User: This nanobody is designed against an NTF2 fold immunity protein from Microbulbifer. How does it sit on its target?

Target: MTTTIALLLLVSAPSFASECNRELAKEVGIKAIKSKFPNEHKEHKPFAVAADKQFWFVVPAVVGKYSRGGGAPEAVIEKKSCRVVRVSLAK

Starting nanobody: QVQLQESGGGLVQAGGSLRLSCAASGSISSSDDMGWYRQAPGKEREFVAGIFWGDPPVYADSVKGRFTISRDNAKNTVYLQMNSLKPEDTAVYYCAVLILTRSSSGRFIYGEDGYWGQGTQVTVSS

Predicted starting complex, target first:
Amino acid sequence: MTTTIALLLLVSAPSFASECNRELAKEVGIKAIKSKFPNEHKEHKPFAVAADKQFWFVVPAVVGKYSRGGGAPEAVIEKKSCRVVRVSLAK
Amino acid sequence: QVQLQESGGGLVQAGGSLRLSCAASGSISSSDDMGWYRQAPGKEREFVAGIFWGDPPVYADSVKGRFTISRDNAKNTVYLQMNSLKPEDTAVYYCAVLILTRSSSGRFIYGEDGYWGQGTQVTVSS
Repeated sequence: MTTTIALLLLVSAPSFASECNRELAKEVGIKAIKSKFPNEHKEHKPFAVAADKQFWFVVPAVVGKYSRGGGAPEAVIEKKSCRVVRVSLAK
Repeated sequence: QVQLQESGGGLVQAGGSLRLSCAASGSISSSDDMGWYRQAPGKEREFVAGIFWGDPPVYADSVKGRFTISRDNAKNTVYLQMNSLKPEDTAVYYCAVLILTRSSSGRFIYGEDGYWGQGTQVTVSS
């Protein structure tokens, strides 16, 4: 009498979303901007963070002057995963 | 909700110094962006200095090298050290929590929805 034992696969559940705060999003977003658009990173400091329910937005801190049109970098970070979902230049 | 209380304004002669303080209370974090604005009679409110989490402070060109913004997170207080004061620095100075919002054009701006203090008068006589 032989009994066959089914192989059990490991299951792991990631737990991440509670650590994607404003501070981490800014660090991640700035790194992504610097990597993809190093000149625009240098030219558009400092950066600020905005949010909606699903995303962090890392953008230049515009303080009472100019929109130069085009070239302003933006990083979008998903709050749920802390993943950078877009790095682009605004028009 | 956030409450901001400015202090340290007054009358000073040109070339003098003042230190403004802004004590913050309520729902405020050490990572909130904060700044100083000023408004002279008959003029639009203008940015003076800002402290942005994780970045160096930013100054308006008109005050760069003369004013220094700093923050004491333990006291939830932001300071503006104003040196080499000029008559054109005369204004009501406002402390603010800077809240970034998306405008109808899709650009991010600091909106009127931020929190502001009542203002403190700075008068620089010649």

Advisor: The poses and effects described here all come from structure prediction, with no binding measurements behind them. Numbering is sequential along each chain, rather than by an antibody scheme.

In CDR1, S31 hydrogen-bonds to target R22 and E23, and D33 forms a salt bridge with R22. In CDR2, W53 lies against the target's helical E23 and K26, while D55 pairs with K26 and hydrogen-bonds to the backbone of target F47. Binder F52 and V58 rest on target P46, with F52 also reaching A61 and V63.

In CDR3, L100 and F108 cover a hydrophobic sheet surface made of target A48, V49, A50, F57 and V59. Binder Y110 lies over A61, V62 and V63, and R107 hydrogen-bonds to the backbone of K91. The nanobody's own framework F47 touches target V63.

User: What does D55E do in CDR2?

Advisor: Predicted binding is improved, so this design becomes the parent sequence. E55 keeps the contact with target P46 and the hydrogen bond to the F47 backbone, but lies against K26 instead of forming a salt bridge. The longer side chain may reach that backbone more comfortably.

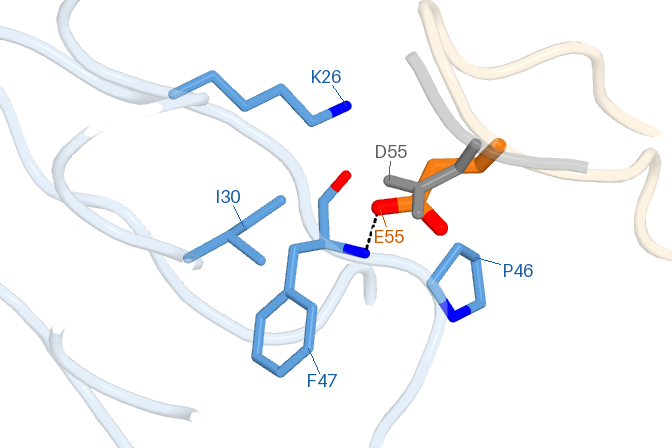
D55E beside target K26, P46 and F47, with the old side chain gray, the new one orange and target residues blue. Each close-up shows one of several predicted models, with close polar atoms joined by dashes; a bond that most other predictions lack is treated as absent in the text.

User: What about E55S with V58Y, also in CDR2?

Advisor: The pair is predicted to bind much more weakly and is dropped. No reliable pose emerges, so there are no new contacts to compare. Serine may be too short to reach the target F47 backbone, or tyrosine too bulky beside P46.

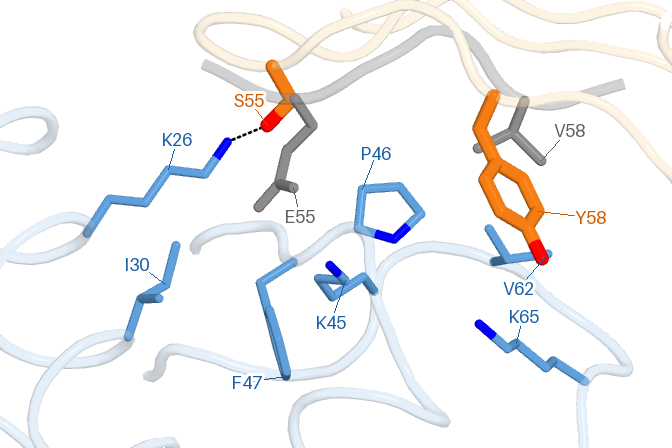
E55S and V58Y near target K26, P46, F47 and V62.

User: And S31T in CDR1 with Y110H in CDR3?

Advisor: This is a poorer predicted binder, and neither change is kept. T31 loses serine's hydrogen bonds and only grazes target R22. H110 hydrogen-bonds to the A61 backbone but covers less of the loop than tyrosine. Binder R102 gains a salt bridge with target E74, while E55 loses its bond to the target F47 backbone. Either change could be responsible.

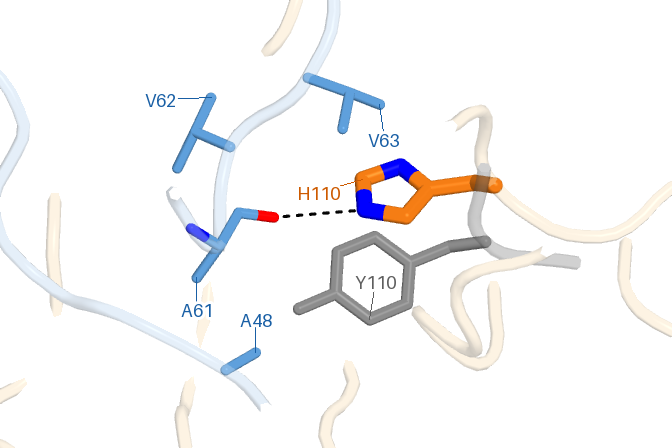
Y110H beside target A61, V62 and V63.

User: How does F108Y in CDR3 fare?

Advisor: It is predicted to bind more tightly and joins the parent sequence. The ring still covers target A50, F57 and V59, and the added hydroxyl hydrogen-bonds to E74. Tyrosine seems to suit a hydrophobic patch with an acid at its edge. Binder R102 also settles against target F57, though near the like-charged R86.

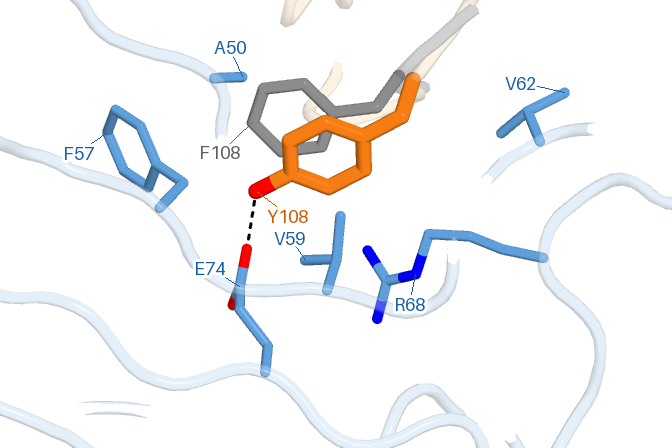
F108Y among target A50, F57, V59 and E74.

User: What happens with L100F and R102E, both in CDR3?

Advisor: Predicted binding is sharply reduced, with no dependable pose, so the parent sequence stands. There, L100 fits against target A48, V49 and A50, and R102 forms a salt bridge with E74. Phenylalanine could crowd the sheet and glutamate could repel E74, but their effects cannot be separated here.

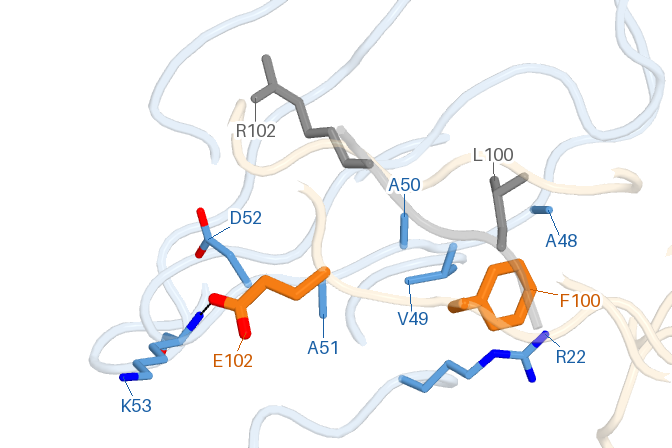
L100F and R102E near target A48, V49 and A50.

User: What comes of V58T in CDR2 with R107H in CDR3?

Advisor: Together they are predicted to stabilize the complex, and both are carried forward. T58 touches target P46 as valine does, adding a hydroxyl to a similar shape. Neither arginine nor histidine at 107 holds a steady target contact at this stage. The contacts do not explain the gain or show which change supplies it.

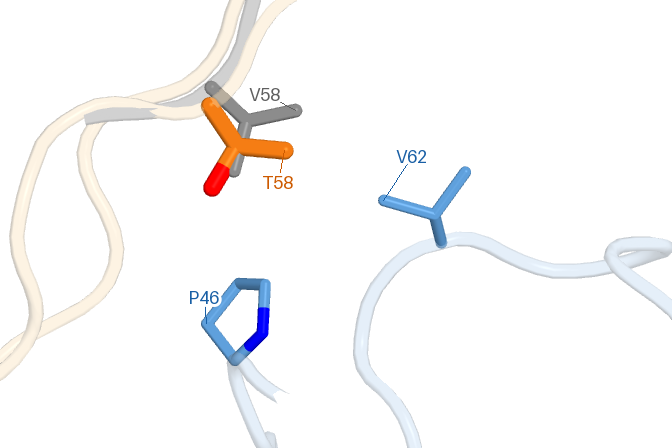
V58T beside target P46 and V62.

User: What does Y108H do?

Advisor: The design is predicted to bind far more weakly, so Y108 stays. Histidine still hydrogen-bonds to target E74 and touches F57 and V59, but loses A50. New contacts elsewhere, from binder F52 to target V62 and binder Y59 to target K65, do not compensate. The hydrogen bond alone seems insufficient without a larger, more hydrophobic ring.

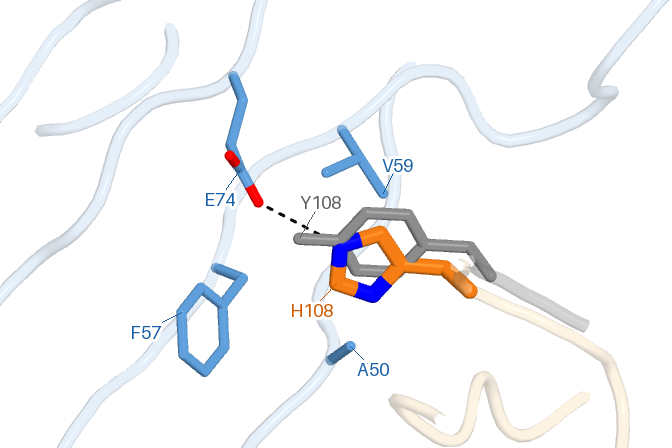
Y108H among target A50, F57, V59 and E74.

User: Suppose E55D and T58V restore the starting CDR2?

Advisor: Predicted binding is reduced, and the parent sequence keeps E55 and T58. D55 regains the salt bridge with target K26 and retains the F47 backbone bond, while V58 still touches P46. This agrees with the earlier preference for glutamate, although valine may contribute. An extra salt bridge does not guarantee a better prediction.

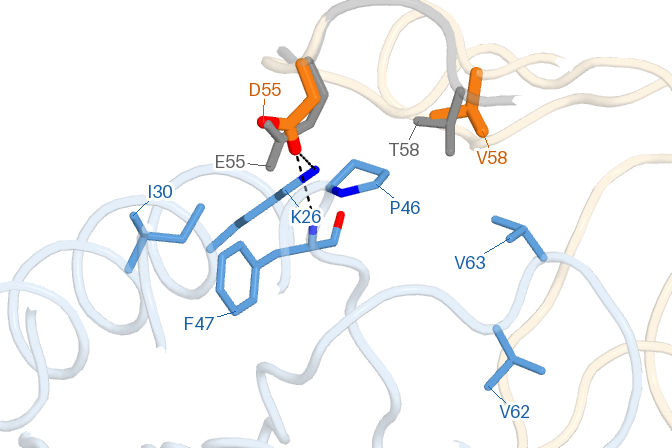
E55D and T58V near target K26, P46 and F47.

User: How about L100M with Y108E?

Advisor: These are predicted to destabilize the complex severely and are set aside. M100 trades target V49 for V59. E108 loses the ring's contacts with A50 and F57, and puts a negative charge near E74 in place of a hydrogen bond. That looks costly, though methionine may share the blame.

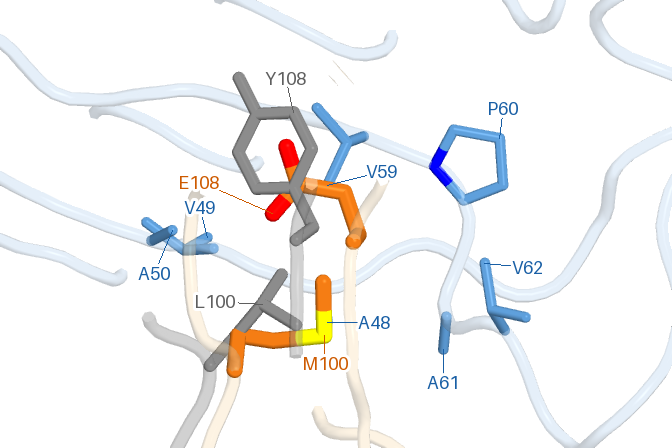
L100M and Y108E with target A48, V49, A50 and V59.

User: And I109F in CDR3?

Advisor: Predicted binding is essentially unchanged, so the parent sequence remains as it is. Isoleucine only brushes target V63, and phenylalanine only brushes V62, which binder L100 now also touches. At the rim of the interface, the larger side chain apparently has little to grip.

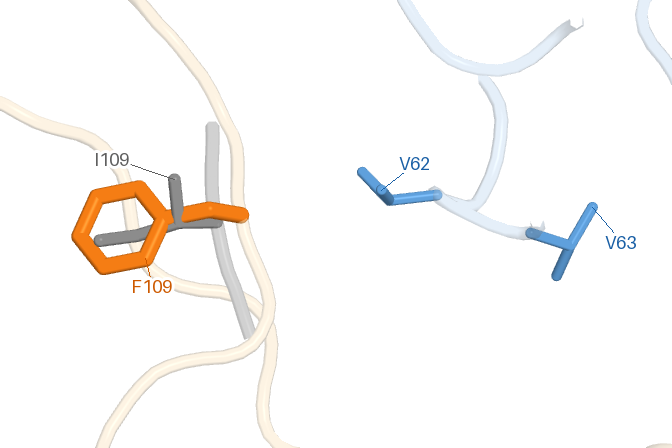
I109F near target V62 and V63.

User: What about S31L in CDR1 with W53Y in CDR2?

Advisor: That makes a much poorer predicted binder, and it is not taken up. L31 keeps the backbone hydrogen bond with target R22 but has no hydroxyl to bond with E23. Y53 keeps the backbone bond with K26, yet loses tryptophan's packing against K26 and E27. Binder E55 also slips off K26. Several helix contacts go at once, leaving the cause open.

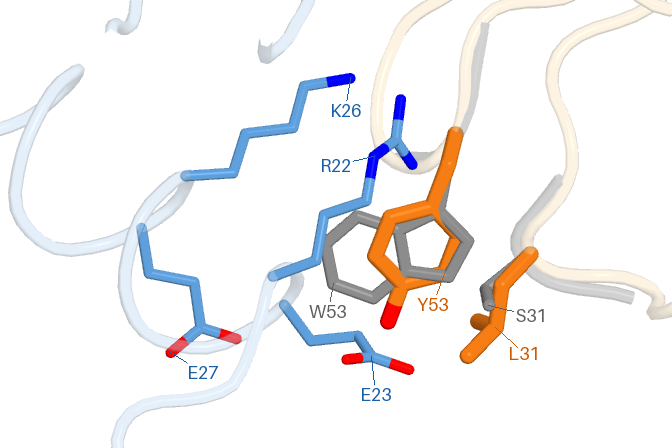
W53Y and S31L against target R22, E23, K26 and E27.

User: What does W53S do on its own?

Advisor: It leaves predicted binding about the same, and the parent sequence retains W53. Serine gives up the packing on target E23, K26 and E27 but preserves the backbone hydrogen bond with K26. Binder S31 loses its bond with R22. The large ring thus seems dispensable, suggesting that the previous design suffers from L31 or a poor tyrosine fit, rather than simply from losing tryptophan.

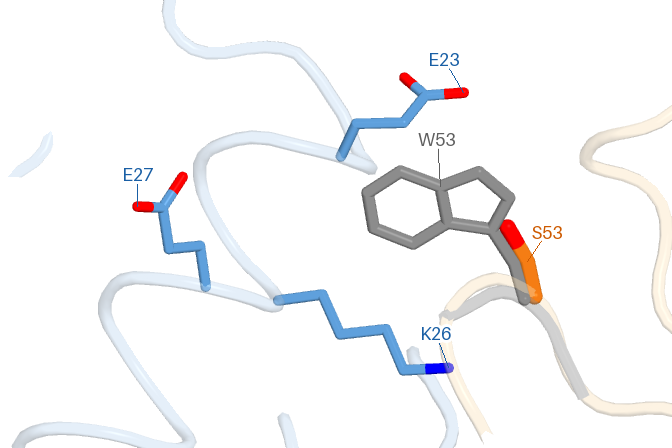
W53S beside target E23, K26 and E27.

User: What is the effect of E55V?

Advisor: Predicted binding is greatly reduced, and E55 stays. The model finds no trustworthy pose. Valine's side chain can neither hydrogen-bond to the target F47 backbone nor complement the charge of K26. Since aspartate and glutamate both support a pose, an acid here probably helps anchor CDR2.

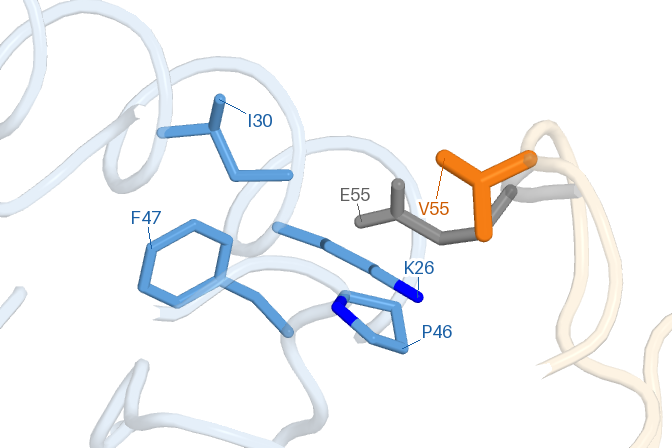
E55V laid onto the parent sequence's pose, near target K26, P46 and F47.

User: How do T58F and L100F fare together?

Advisor: They are predicted to bind much more weakly, so both are discarded. F58 still touches target P46. F100 keeps A48 but shifts from V49 and A50 toward V59 and A61. Both designs with F100 fare badly, hinting that the ring fits this surface poorly, though each also carries another change.

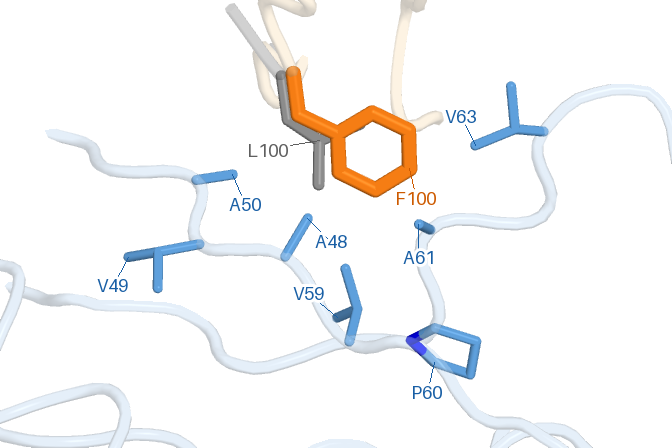
L100F over target A48, V49, A50, V59 and A61.

User: And F52Y in CDR2 with L100I?

Advisor: The pair is predicted to destabilize the complex strongly and is not kept. Y52 touches target P46 and A61 as phenylalanine does. I100 leaves A48 and V49 for V59 and A61, keeping A50. Binder Y110 gains a bond to the target P60 backbone, but S31 and D33 lose their bonds with R22. Isoleucine's earlier branch point may shift the fit, although the added hydroxyl at 52 could also matter.

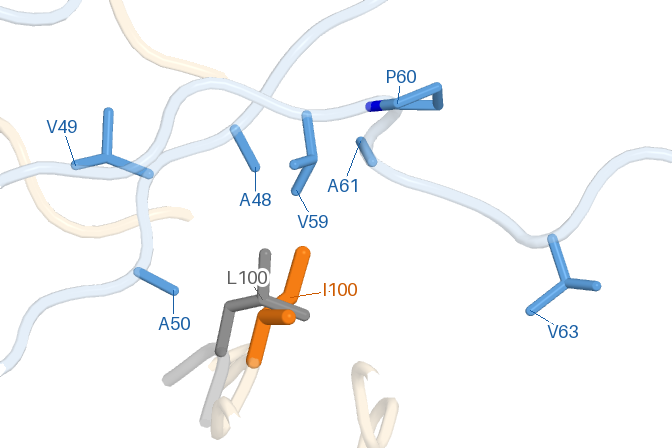
L100I over target A48, V49, A50, V59 and A61.

User: What about R102I with Y110F?

Advisor: This design is a poorer predicted binder, leaving the parent sequence in place. I102 touches target A50 and F57 and avoids the repulsion from R86, but gives up the E74 salt bridge. F110 keeps A61 and V63 and adds A48, but loses the hydrogen bond to the A61 backbone. The added hydrophobic contact apparently does not repay the lost polar ones.

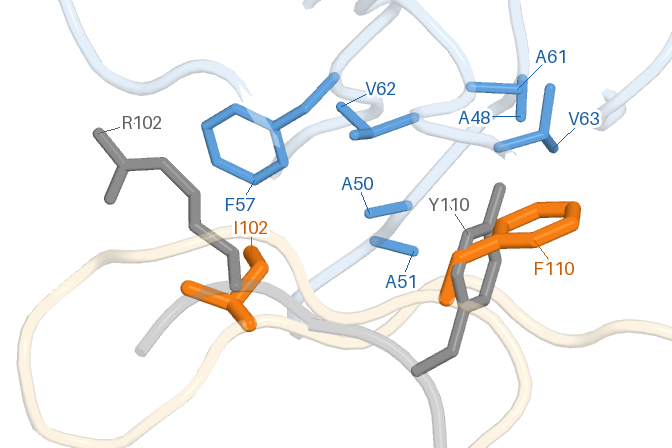
R102I and Y110F near target A48, A50, F57, A61 and V63.

User: What happens with T101S and I109F in CDR3?

Advisor: The design is predicted to bind more tightly and becomes the parent sequence. Old and new residues alike make only glancing contact, 101 with target A50 and 109 with V63, so the contacts offer no explanation. Because I109F alone is about neutral, the gain may come from T101S or from the combination.

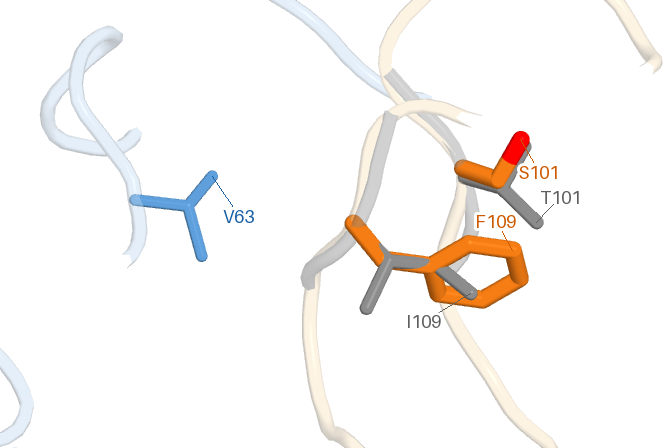
T101S and I109F, shown with target V63.

User: Which design comes out best overall, and what does this target want from a binder?

Advisor: That last design is best, carrying D55E, V58T, T101S, R107H, F108Y and I109F. It is a far better predicted binder than the start, and its interface is modelled with confidence.

Final nanobody: QVQLQESGGGLVQAGGSLRLSCAASGSISSSDDMGWYRQAPGKEREFVAGIFWGEPPTYADSVKGRFTISRDNAKNTVYLQMNSLKPEDTAVYYCAVLILSRSSSGHYFYGEDGYWGQGTQVTVSS

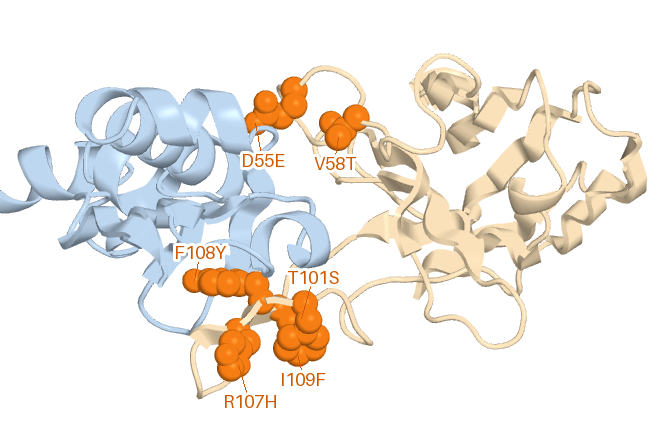
The final complex, with the target pale blue, the binder pale orange and side chains that differ from the start as orange spheres.

The predictions favor hydrophobic cover of the target's sheet, with polar groups at its edges. The clearest preferences are glutamate at binder 55, reaching the target F47 backbone beside K26, and tyrosine at 108, covering A50, F57 and V59 while bonding to E74.

With less certainty, since the evidence comes from paired changes, they favor leucine at 100 on target A48, V49 and A50, phenylalanine at 52 and a small residue at 58 against P46. They likewise favor serine at 31 for target E23, arginine at 102 for E74 and tyrosine at 110 for the A61 backbone. Positions 53 and 109 appear more tolerant.

The predictions argue against removing the acid at 55 or replacing the ring at 108 with histidine. More tentatively, they disfavor acids near target E74, bulky rings at 58 or 100, and trading polar contacts at the edge for extra hydrophobic surface.